# Mutating a nanobody against bacterial IF-1

The nanobody covered a surface of bacterial translation initiation factor IF-1 made of strands and loops, with a mixture of hydrophobic and charged side chains. All structures and outcomes described here were computed, and none was measured in an experiment.

Target sequence: MARARRPKKAPSDEKEKGIELEGTVIENLPNARFRVRLDEGDMEVLAHVSGKMRMHYIRILPGDRVRLELSPYDLTMGRIVYRYK

Starting nanobody: EVQLVESGGGLVQPGRSLTLSCAASGFTAGVPYNGWYRQAPGKQRELVAAILFGSTAYADSVKGRFTISRDNAKNSIYLQMNSLRPEDTALYYCARQPMDGGITGPMVWGQGTQVTVSS

Here is the predicted structure of the unmutated complex.
Amino acid sequence: MARARRPKKAPSDEKEKGIELEGTVIENLPNARFRVRLDEGDMEVLAHVSGKMRMHYIRILPGDRVRLELSPYDLTMGRIVYRYK
Amino acid sequence: EVQLVESGGGLVQPGRSLTLSCAASGFTAGVPYNGWYRQAPGKQRELVAAILFGSTAYADSVKGRFTISRDNAKNSIYLQMNSLRPEDTALYYCARQPMDGGITGPMVWGQGTQVTVSS
């Protein structure tokens, strides 16, 4: 199979890069949100699950270890992208 | 009063390196988020590199060429820029976001330092 070069996107929306962090879910909140304590610092963030995880029916419970992505443009809301077993 | 002052910008030839520095003052609490952003004429400000605690993130266009670092003893944030290209030409901004007791403060921005990469 021939390897294709990824075309350069036109100057429009640039995809935001999330900062990956790990933490532990403390609390489930209404509207599919979660409070997560980050492994580093005395910091808690709000988070929602990624669309991919919702499509795969991944359940998140208090005590679960998760990987988050935080937007460098808005650190008040994270996105849970992986649940560790 | 909090301040961020960038330095280290300039005019350089393609393929060369620059180190940007950002001196921070006036912050009274730990500041776990530090970032470098850039804005070229006619474009929106974009993330270049960020560090939050021990985790980093980079724009795809700079991965492998740029490195963000932080020296807490000097209250300074750095951006090492290697293998510079004309498309890296932009006004570069340092940014920090204070987080005190789990509450995020407003993003604090520097005034910017110009980097111009041209023959």
């Amino acid at each position: 199979m021939a390897r294709a070069r990824r075309p350069k996107k036109a100057p429009s929306d640039e995809k935001e890069k999330g900062i990956e962090l790990e933490g532990t879910v403390i609390e489930n909140l209404p509207n599919a949100r979660f409070r997560v304590r980050l492994d580093e610092g005395d910091m808690e963030v709000l988070a929602h699950v990624s669309g991919k995880m919702r499509m795969h029916y991944i359940r998140i419970l208090p005590g679960d270890r998760v990987r988050l992505e935080l937007s460098p443009y808005d650190l008040t809301m994270g996105r849970i992208v992986y649940r560790y077993k | 009063e909090v301040q961020l002052v960038e330095s280290g910008g300039g005019l350089v030839q393609p393929g060369r390196s620059l180190t940007l520095s950002c001196a921070a003052s006036g912050f009274t609490a730990g500041v776990p988020y530090n970032g470098w952003y850039r804005q070229a004429p006619g474009k929106q400000r974009e993330l270049v590199a960020a560090i939050l605690f021990g985790s980093t993130a980079y724009a795809d266009s700079v991965k492998g060429r740029f490195t963000i670092s932080r020296d807490n003893a000097k209250n300074s944030i750095y951006l090492q820029m290697n293998s510079l290209r004309p498309e890296d030409t932009a006004l570069y901004y340092c940014a920090r976001q204070p987080m005190d007791g789990g509450i995020t403060g407003p993003m604090v921005w520097g005034q910017g330092t110009q980097v111009t990469v041209s023959s």

Numbering is sequential along each chain and follows no antibody scheme. Residues belong to the binder unless marked as the target's. Each candidate was made from and compared with the reference, the best design so far. The first reference was the starting nanobody, which had no reliable pose on the target.

## Candidate 1: S55R/A57N/M99I

S55R/A57N in CDR2, with M99I in CDR3, was predicted to be tolerated, with no clear gain, and was not adopted. The mutations added a positive charge, an amide and a branched side chain, but neither design could be placed well enough to assign contacts.

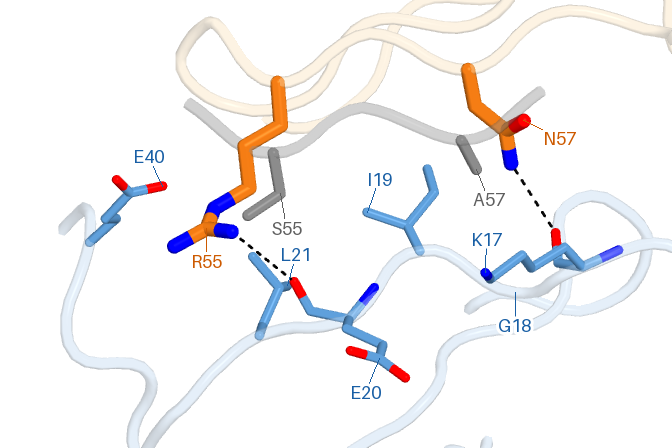
S55R/A57N near target K17, I19, E20 and E40, with old side chains in gray, new ones in orange and target residues in blue. Only one of the repeated predictions is pictured each time, with dashes for its possible hydrogen bonds; the description keeps to bonds found in a majority of the models.

## Candidate 2: S55L/A57N

S55L/A57N lowered predicted affinity. It shared N57 with the previous candidate, so the difference between them lay in leucine versus arginine at position 55, methionine versus isoleucine at 99, or both. The pose remained uncertain.

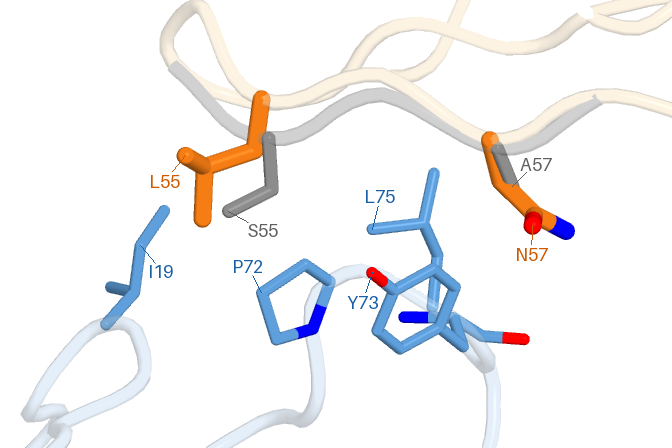
S55L/A57N with target I19, P72, Y73 and L75.

## Candidate 3: L52Y/F53I

L52Y/F53I was predicted to be damaging. It effectively moved an aromatic ring one position earlier in CDR2, but there were no dependable contacts to explain the loss.

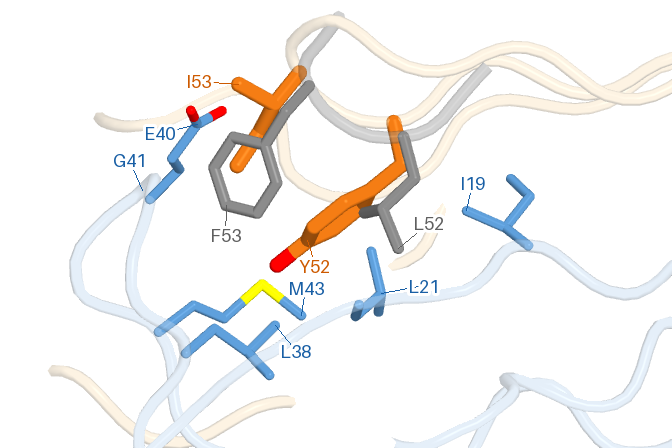
L52Y/F53I with target I19, L21, E40 and M43.

## Candidate 4: L52H/Y58W/G102L

With L52H/Y58W/G102L, predicted affinity was lower. CDR2 received a polar ring and a larger aromatic, while CDR3 lost a flexible glycine. The binding geometry was again unresolved, and the starting design remained the reference.

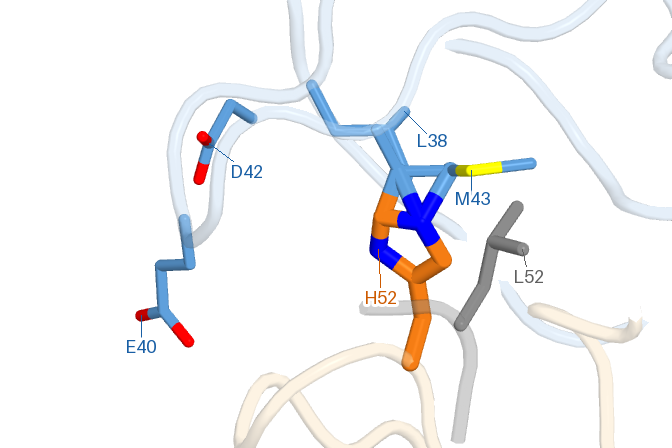
L52H with target L38, E40, D42 and M43.

## Candidate 5: D100E/T104L

The CDR3 pair D100E/T104L was predicted to be advantageous and became the reference. A well-defined pose emerged, with L104 against target M43 and L75, while E100 made no consistent contact. Replacing a small polar threonine with leucine plausibly suited this hydrophobic patch, although the two mutations were not tested separately.

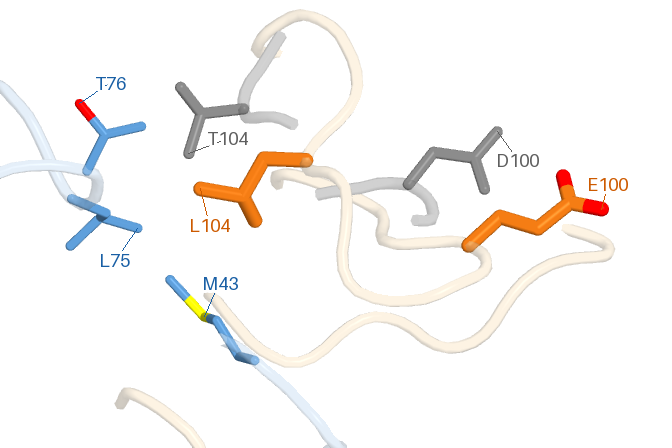
D100E/T104L with target M43, L75 and T76.

## Candidate 6: Y33F/F53Q/G102F

Y33F/F53Q/G102F gave much lower predicted affinity, and the pose became unreliable. In the reference, Y33 of CDR1 lay against target I19 and L75, F53 covered target L21, E40, G41 and M43, and G102 grazed target G41 to M43. Losing the ring at 53 or crowding position 102 could have compounded any cost of removing the tyrosine hydroxyl.

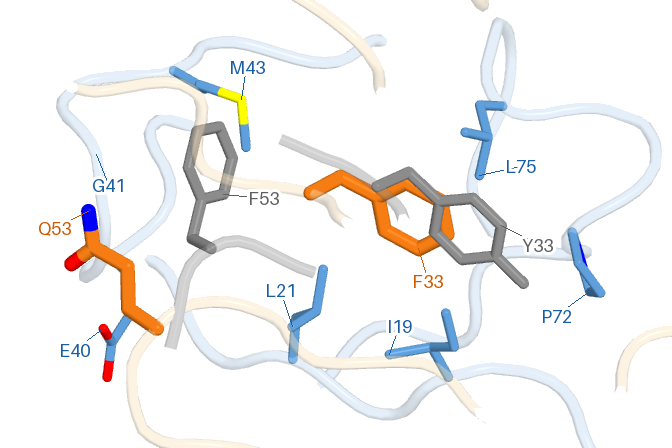
Y33F/F53Q with target I19, L21, M43 and L75.

## Candidate 7: F53L/A59N/M99F

F53L/A59N/M99F was predicted to be damaging and left the binder's placement uncertain. F53 and M99 had both rested on target G41 and M43, whereas A59 in CDR2 had no regular partner. Shrinking one side chain over target M43 while making the other bulkier and stiffer may have spoiled their shared fit.

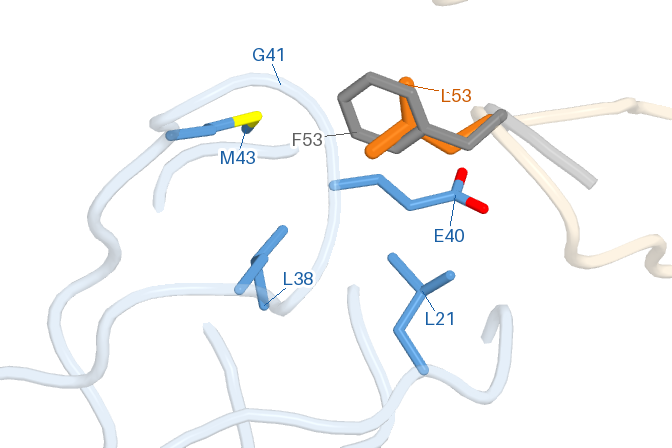
F53L with target L21, E40, G41 and M43.

## Candidate 8: A57N/Q97S

A57N/Q97S raised predicted affinity, and both mutations were carried forward. N57 kept alanine's packing against target I19 and added a hydrogen bond to the backbone of target K17. In CDR3, S97 only brushed target L75, as glutamine had.

Elsewhere, G102 formed a backbone-to-backbone hydrogen bond with target E44, and M107 reached target L75. L52 left target L70 and L75 for M43, and F53 lost target L21. The new amide was a plausible contributor, but A57N had also appeared in candidates 1 and 2 without a gain, so any benefit may have depended on its neighbors.

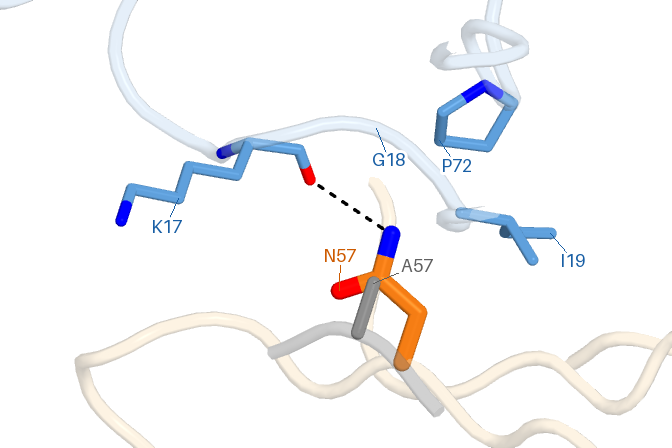
A57N with target K17, G18, I19 and P72.

## Candidate 9: Y33K/S97K/L104N

Y33K/S97K/L104N was predicted to be strongly damaging, and no clear pose remained. Y33 had contacted target I19, P72 and L75, L104 had covered target M43 and L75, and S97 had sat at the edge of that patch. Charged and polar groups are costly to bury against nonpolar side chains, which probably explained the loss.

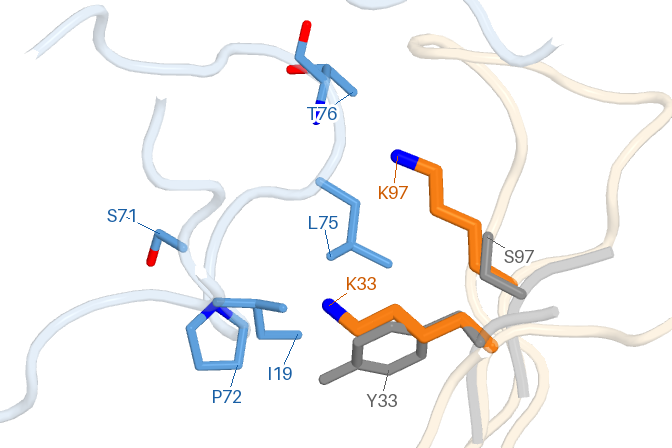
Y33K/S97K with target I19, P72 and L75.

## Candidate 10: V31I/G54S/S55K

For V31I/G54S/S55K, predicted affinity was higher, making this the reference. In CDR2, S54 hydrogen-bonded to target E40, which glycine had only skimmed. K55 packed against target I19, where serine had lightly touched target I19 and E20. Position 31 in CDR1 had no stable contact before or after, so the CDR2 changes seemed the likelier source of the gain.

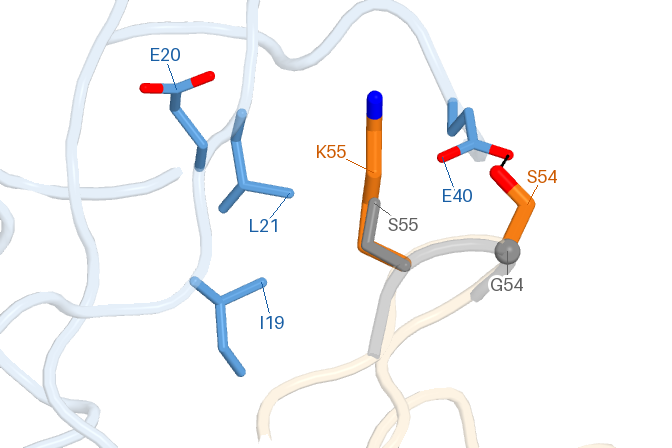
G54S/S55K with target I19, E20, L21 and E40.

## Candidate 11: Y33R/S54G

Y33R/S54G sharply lowered predicted affinity and left no trustworthy pose. It removed both the ring lying on target I19 and L75 and the hydroxyl bonded to target E40. Earlier references had held a pose with G54, which pointed to the charge at position 33 as the larger problem.

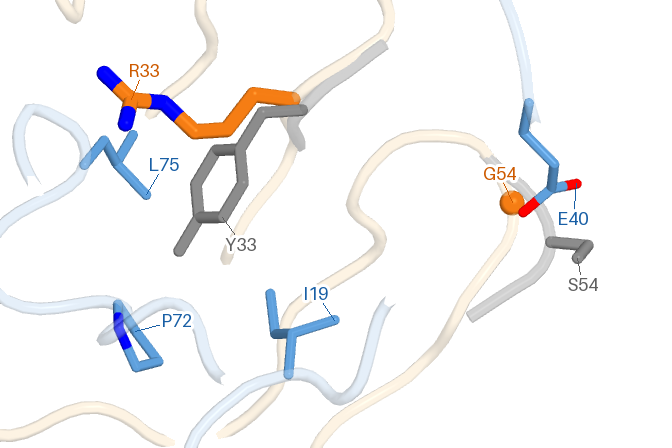
Y33R/S54G with target I19, E40, P72 and L75.

## Candidate 12: F53W/M99V

F53W/M99V was predicted to be damaging. W53 still met target E40, G41 and M43, V99 still met target M43, and P32 joined them on that methionine. The contacts did not explain the decline, although the larger ring or shorter valine may have fitted less well.

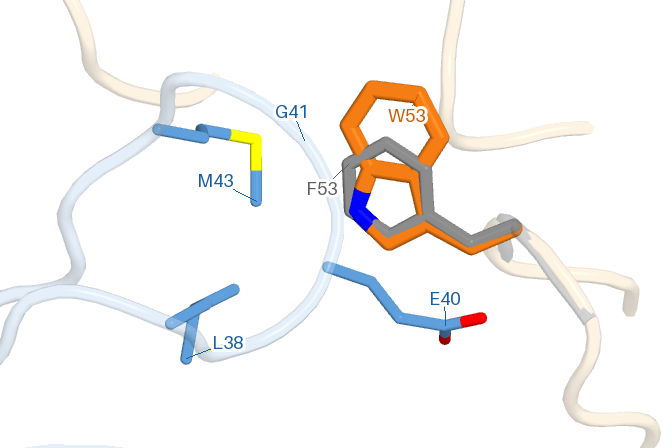
F53W with target L38, E40, G41 and M43.

## Candidate 13: K55D/I103Q

After K55D/I103Q, predicted affinity was lower. D55 gave up lysine's packing on target I19 and put a negative charge near target E40, a likely source of repulsion. In CDR3, Q103 made only glancing contact with target M43, E44 and L46, where isoleucine had brushed target E44. New packing elsewhere, including F53 on target L38, did not compensate.

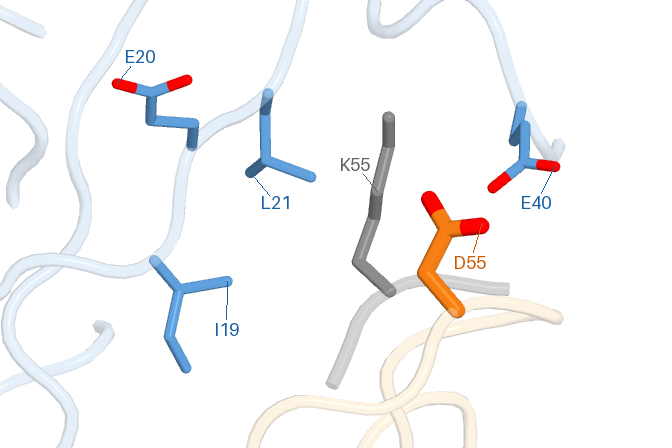
K55D with target I19, E20, L21 and E40.

## Candidate 14: P32S/N34D/I103R

P32S/N34D/I103R was predicted to be advantageous and was adopted as the reference. R103 turned a marginal contact with target E44 into packing and a salt bridge, which may have outweighed its closeness to the positive target R35.

CDR1 positions 32 and 34 had no persistent contacts in either design, though they could have affected loop shape. I31 gained target G41, F53 regained target L21, and framework Y37 replaced L47 in packing against target Y73. The hydrogen bond from S54 to target E40 disappeared, suggesting that it was dispensable.

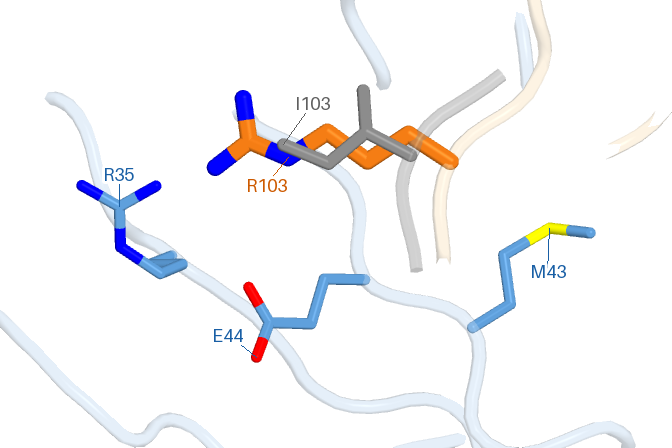
I103R with target R35, M43 and E44.

## Candidate 15: A50F/K55I

A50F/K55I led to far lower predicted affinity. In CDR2, F50 packed against target I19, which alanine had hardly reached. However, K55 had been hydrogen-bonding to the backbone of target E20, and I55 merely grazed target L21 and E40. N57 also lost its bond to target K17 and its packing on target G18. The extra bulk, the missing lysine or both may have unseated the loop.

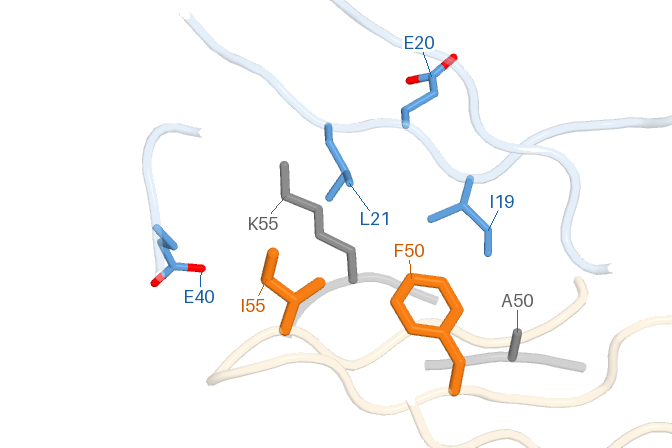
A50F/K55I with target I19, E20, L21 and E40.

## Candidate 16: L52F/N57M/L104Y

L52F/N57M/L104Y was predicted to be damaging. Both rings extended the packing: F52 added target I19 to L21, and Y104 added target V45 and L70 to M43 and L75. M57, however, rested on target K17 without asparagine's hydrogen bond, and K55 lost its bond to target E20. These losses may have mattered more than the added packing and new framework hydrogen bonds to target E16 and Y73.

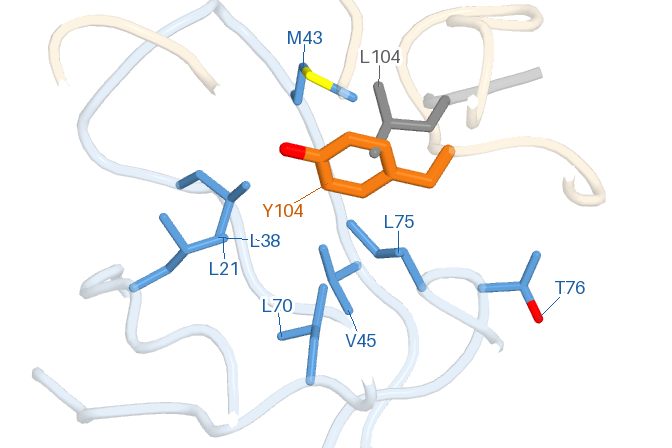
L104Y with target M43, V45, L70 and L75.

## Candidate 17: G105V/M107A

G105V/M107A in CDR3 lowered predicted affinity. A107 lost methionine's contact with target L75, position 105 still had no steady partner, and F53 lost target M43. Reduced hydrophobic coverage was a reasonable explanation, though valine could also have restricted the loop.

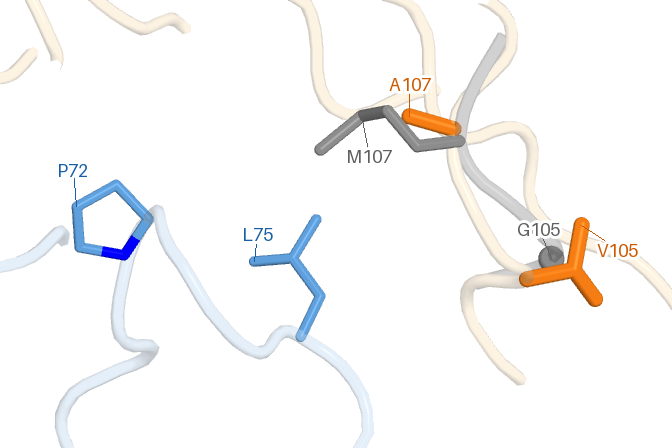
G105V/M107A with target P72 and L75.

## Candidate 18: Y33F/R103D

With Y33F/R103D, predicted affinity was lower. F33 stayed on target I19 and L75 and exchanged target L70 for P72. D103 replaced the salt bridge to target E44 with a close pairing of negative charges, the likelier cause. N57 also lost its hydrogen bond to target K17.

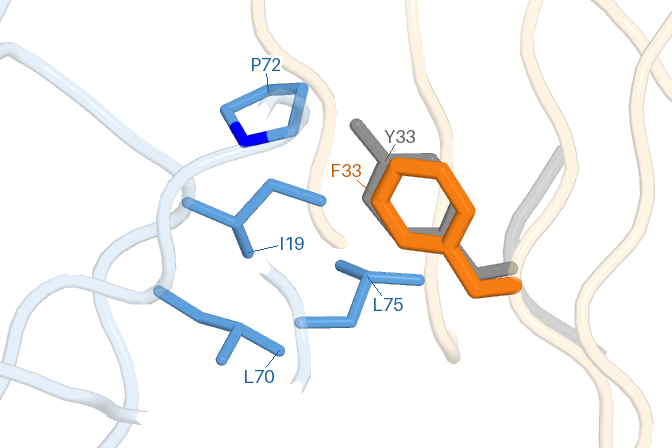
Y33F with target I19, L70, P72 and L75.

## The final design

Candidate 14 was the best overall, with far higher predicted affinity than the start and a confidently modelled interface. It carried V31I/P32S/N34D/G54S/S55K/A57N/Q97S/D100E/I103R/T104L.

Final sequence: EVQLVESGGGLVQPGRSLTLSCAASGFTAGISYDGWYRQAPGKQRELVAAILFSKTNYADSVKGRFTISRDNAKNSIYLQMNSLRPEDTALYYCARSPMEGGRLGPMVWGQGTQVTVSS

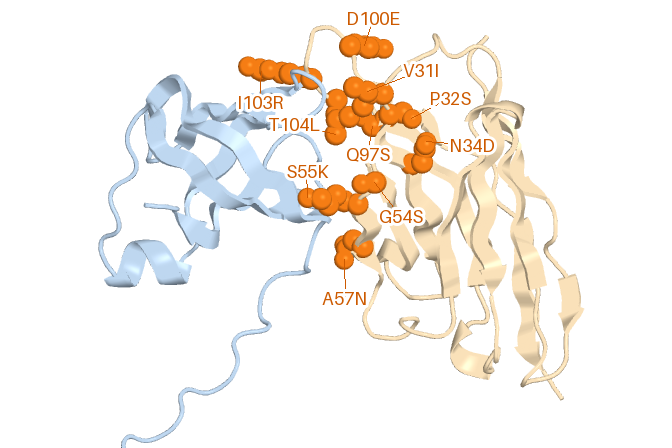
The final complex, with the target in pale blue, the binder in pale orange and side chains that differ from the start as orange spheres.

## What this target wants from a binder

The predictions favored hydrophobic coverage of target I19, L21, M43 and L75, supplied by aromatic Y33 and F53 and nonaromatic L52, M99, L104 and M107. Framework Y37 and L47 extended the interface over target P72 and Y73.

Around this core, they favored specific polar partners: K55 and N57 for the backbone of target E20 and K17, and R103 for the carboxylate of target E44, whose backbone paired with G102. Because mutations always came in groups, these individual preferences remained inferences.

The predictions argued against charge at 33, a polar replacement for F53, a small polar residue at 104, and acids at 55 or 103 near the target's glutamates. Extra bulk was no dependable remedy. Candidates with larger aromatics at 50, 52, 53 or 104 all had lower predicted affinity, even when they added packing.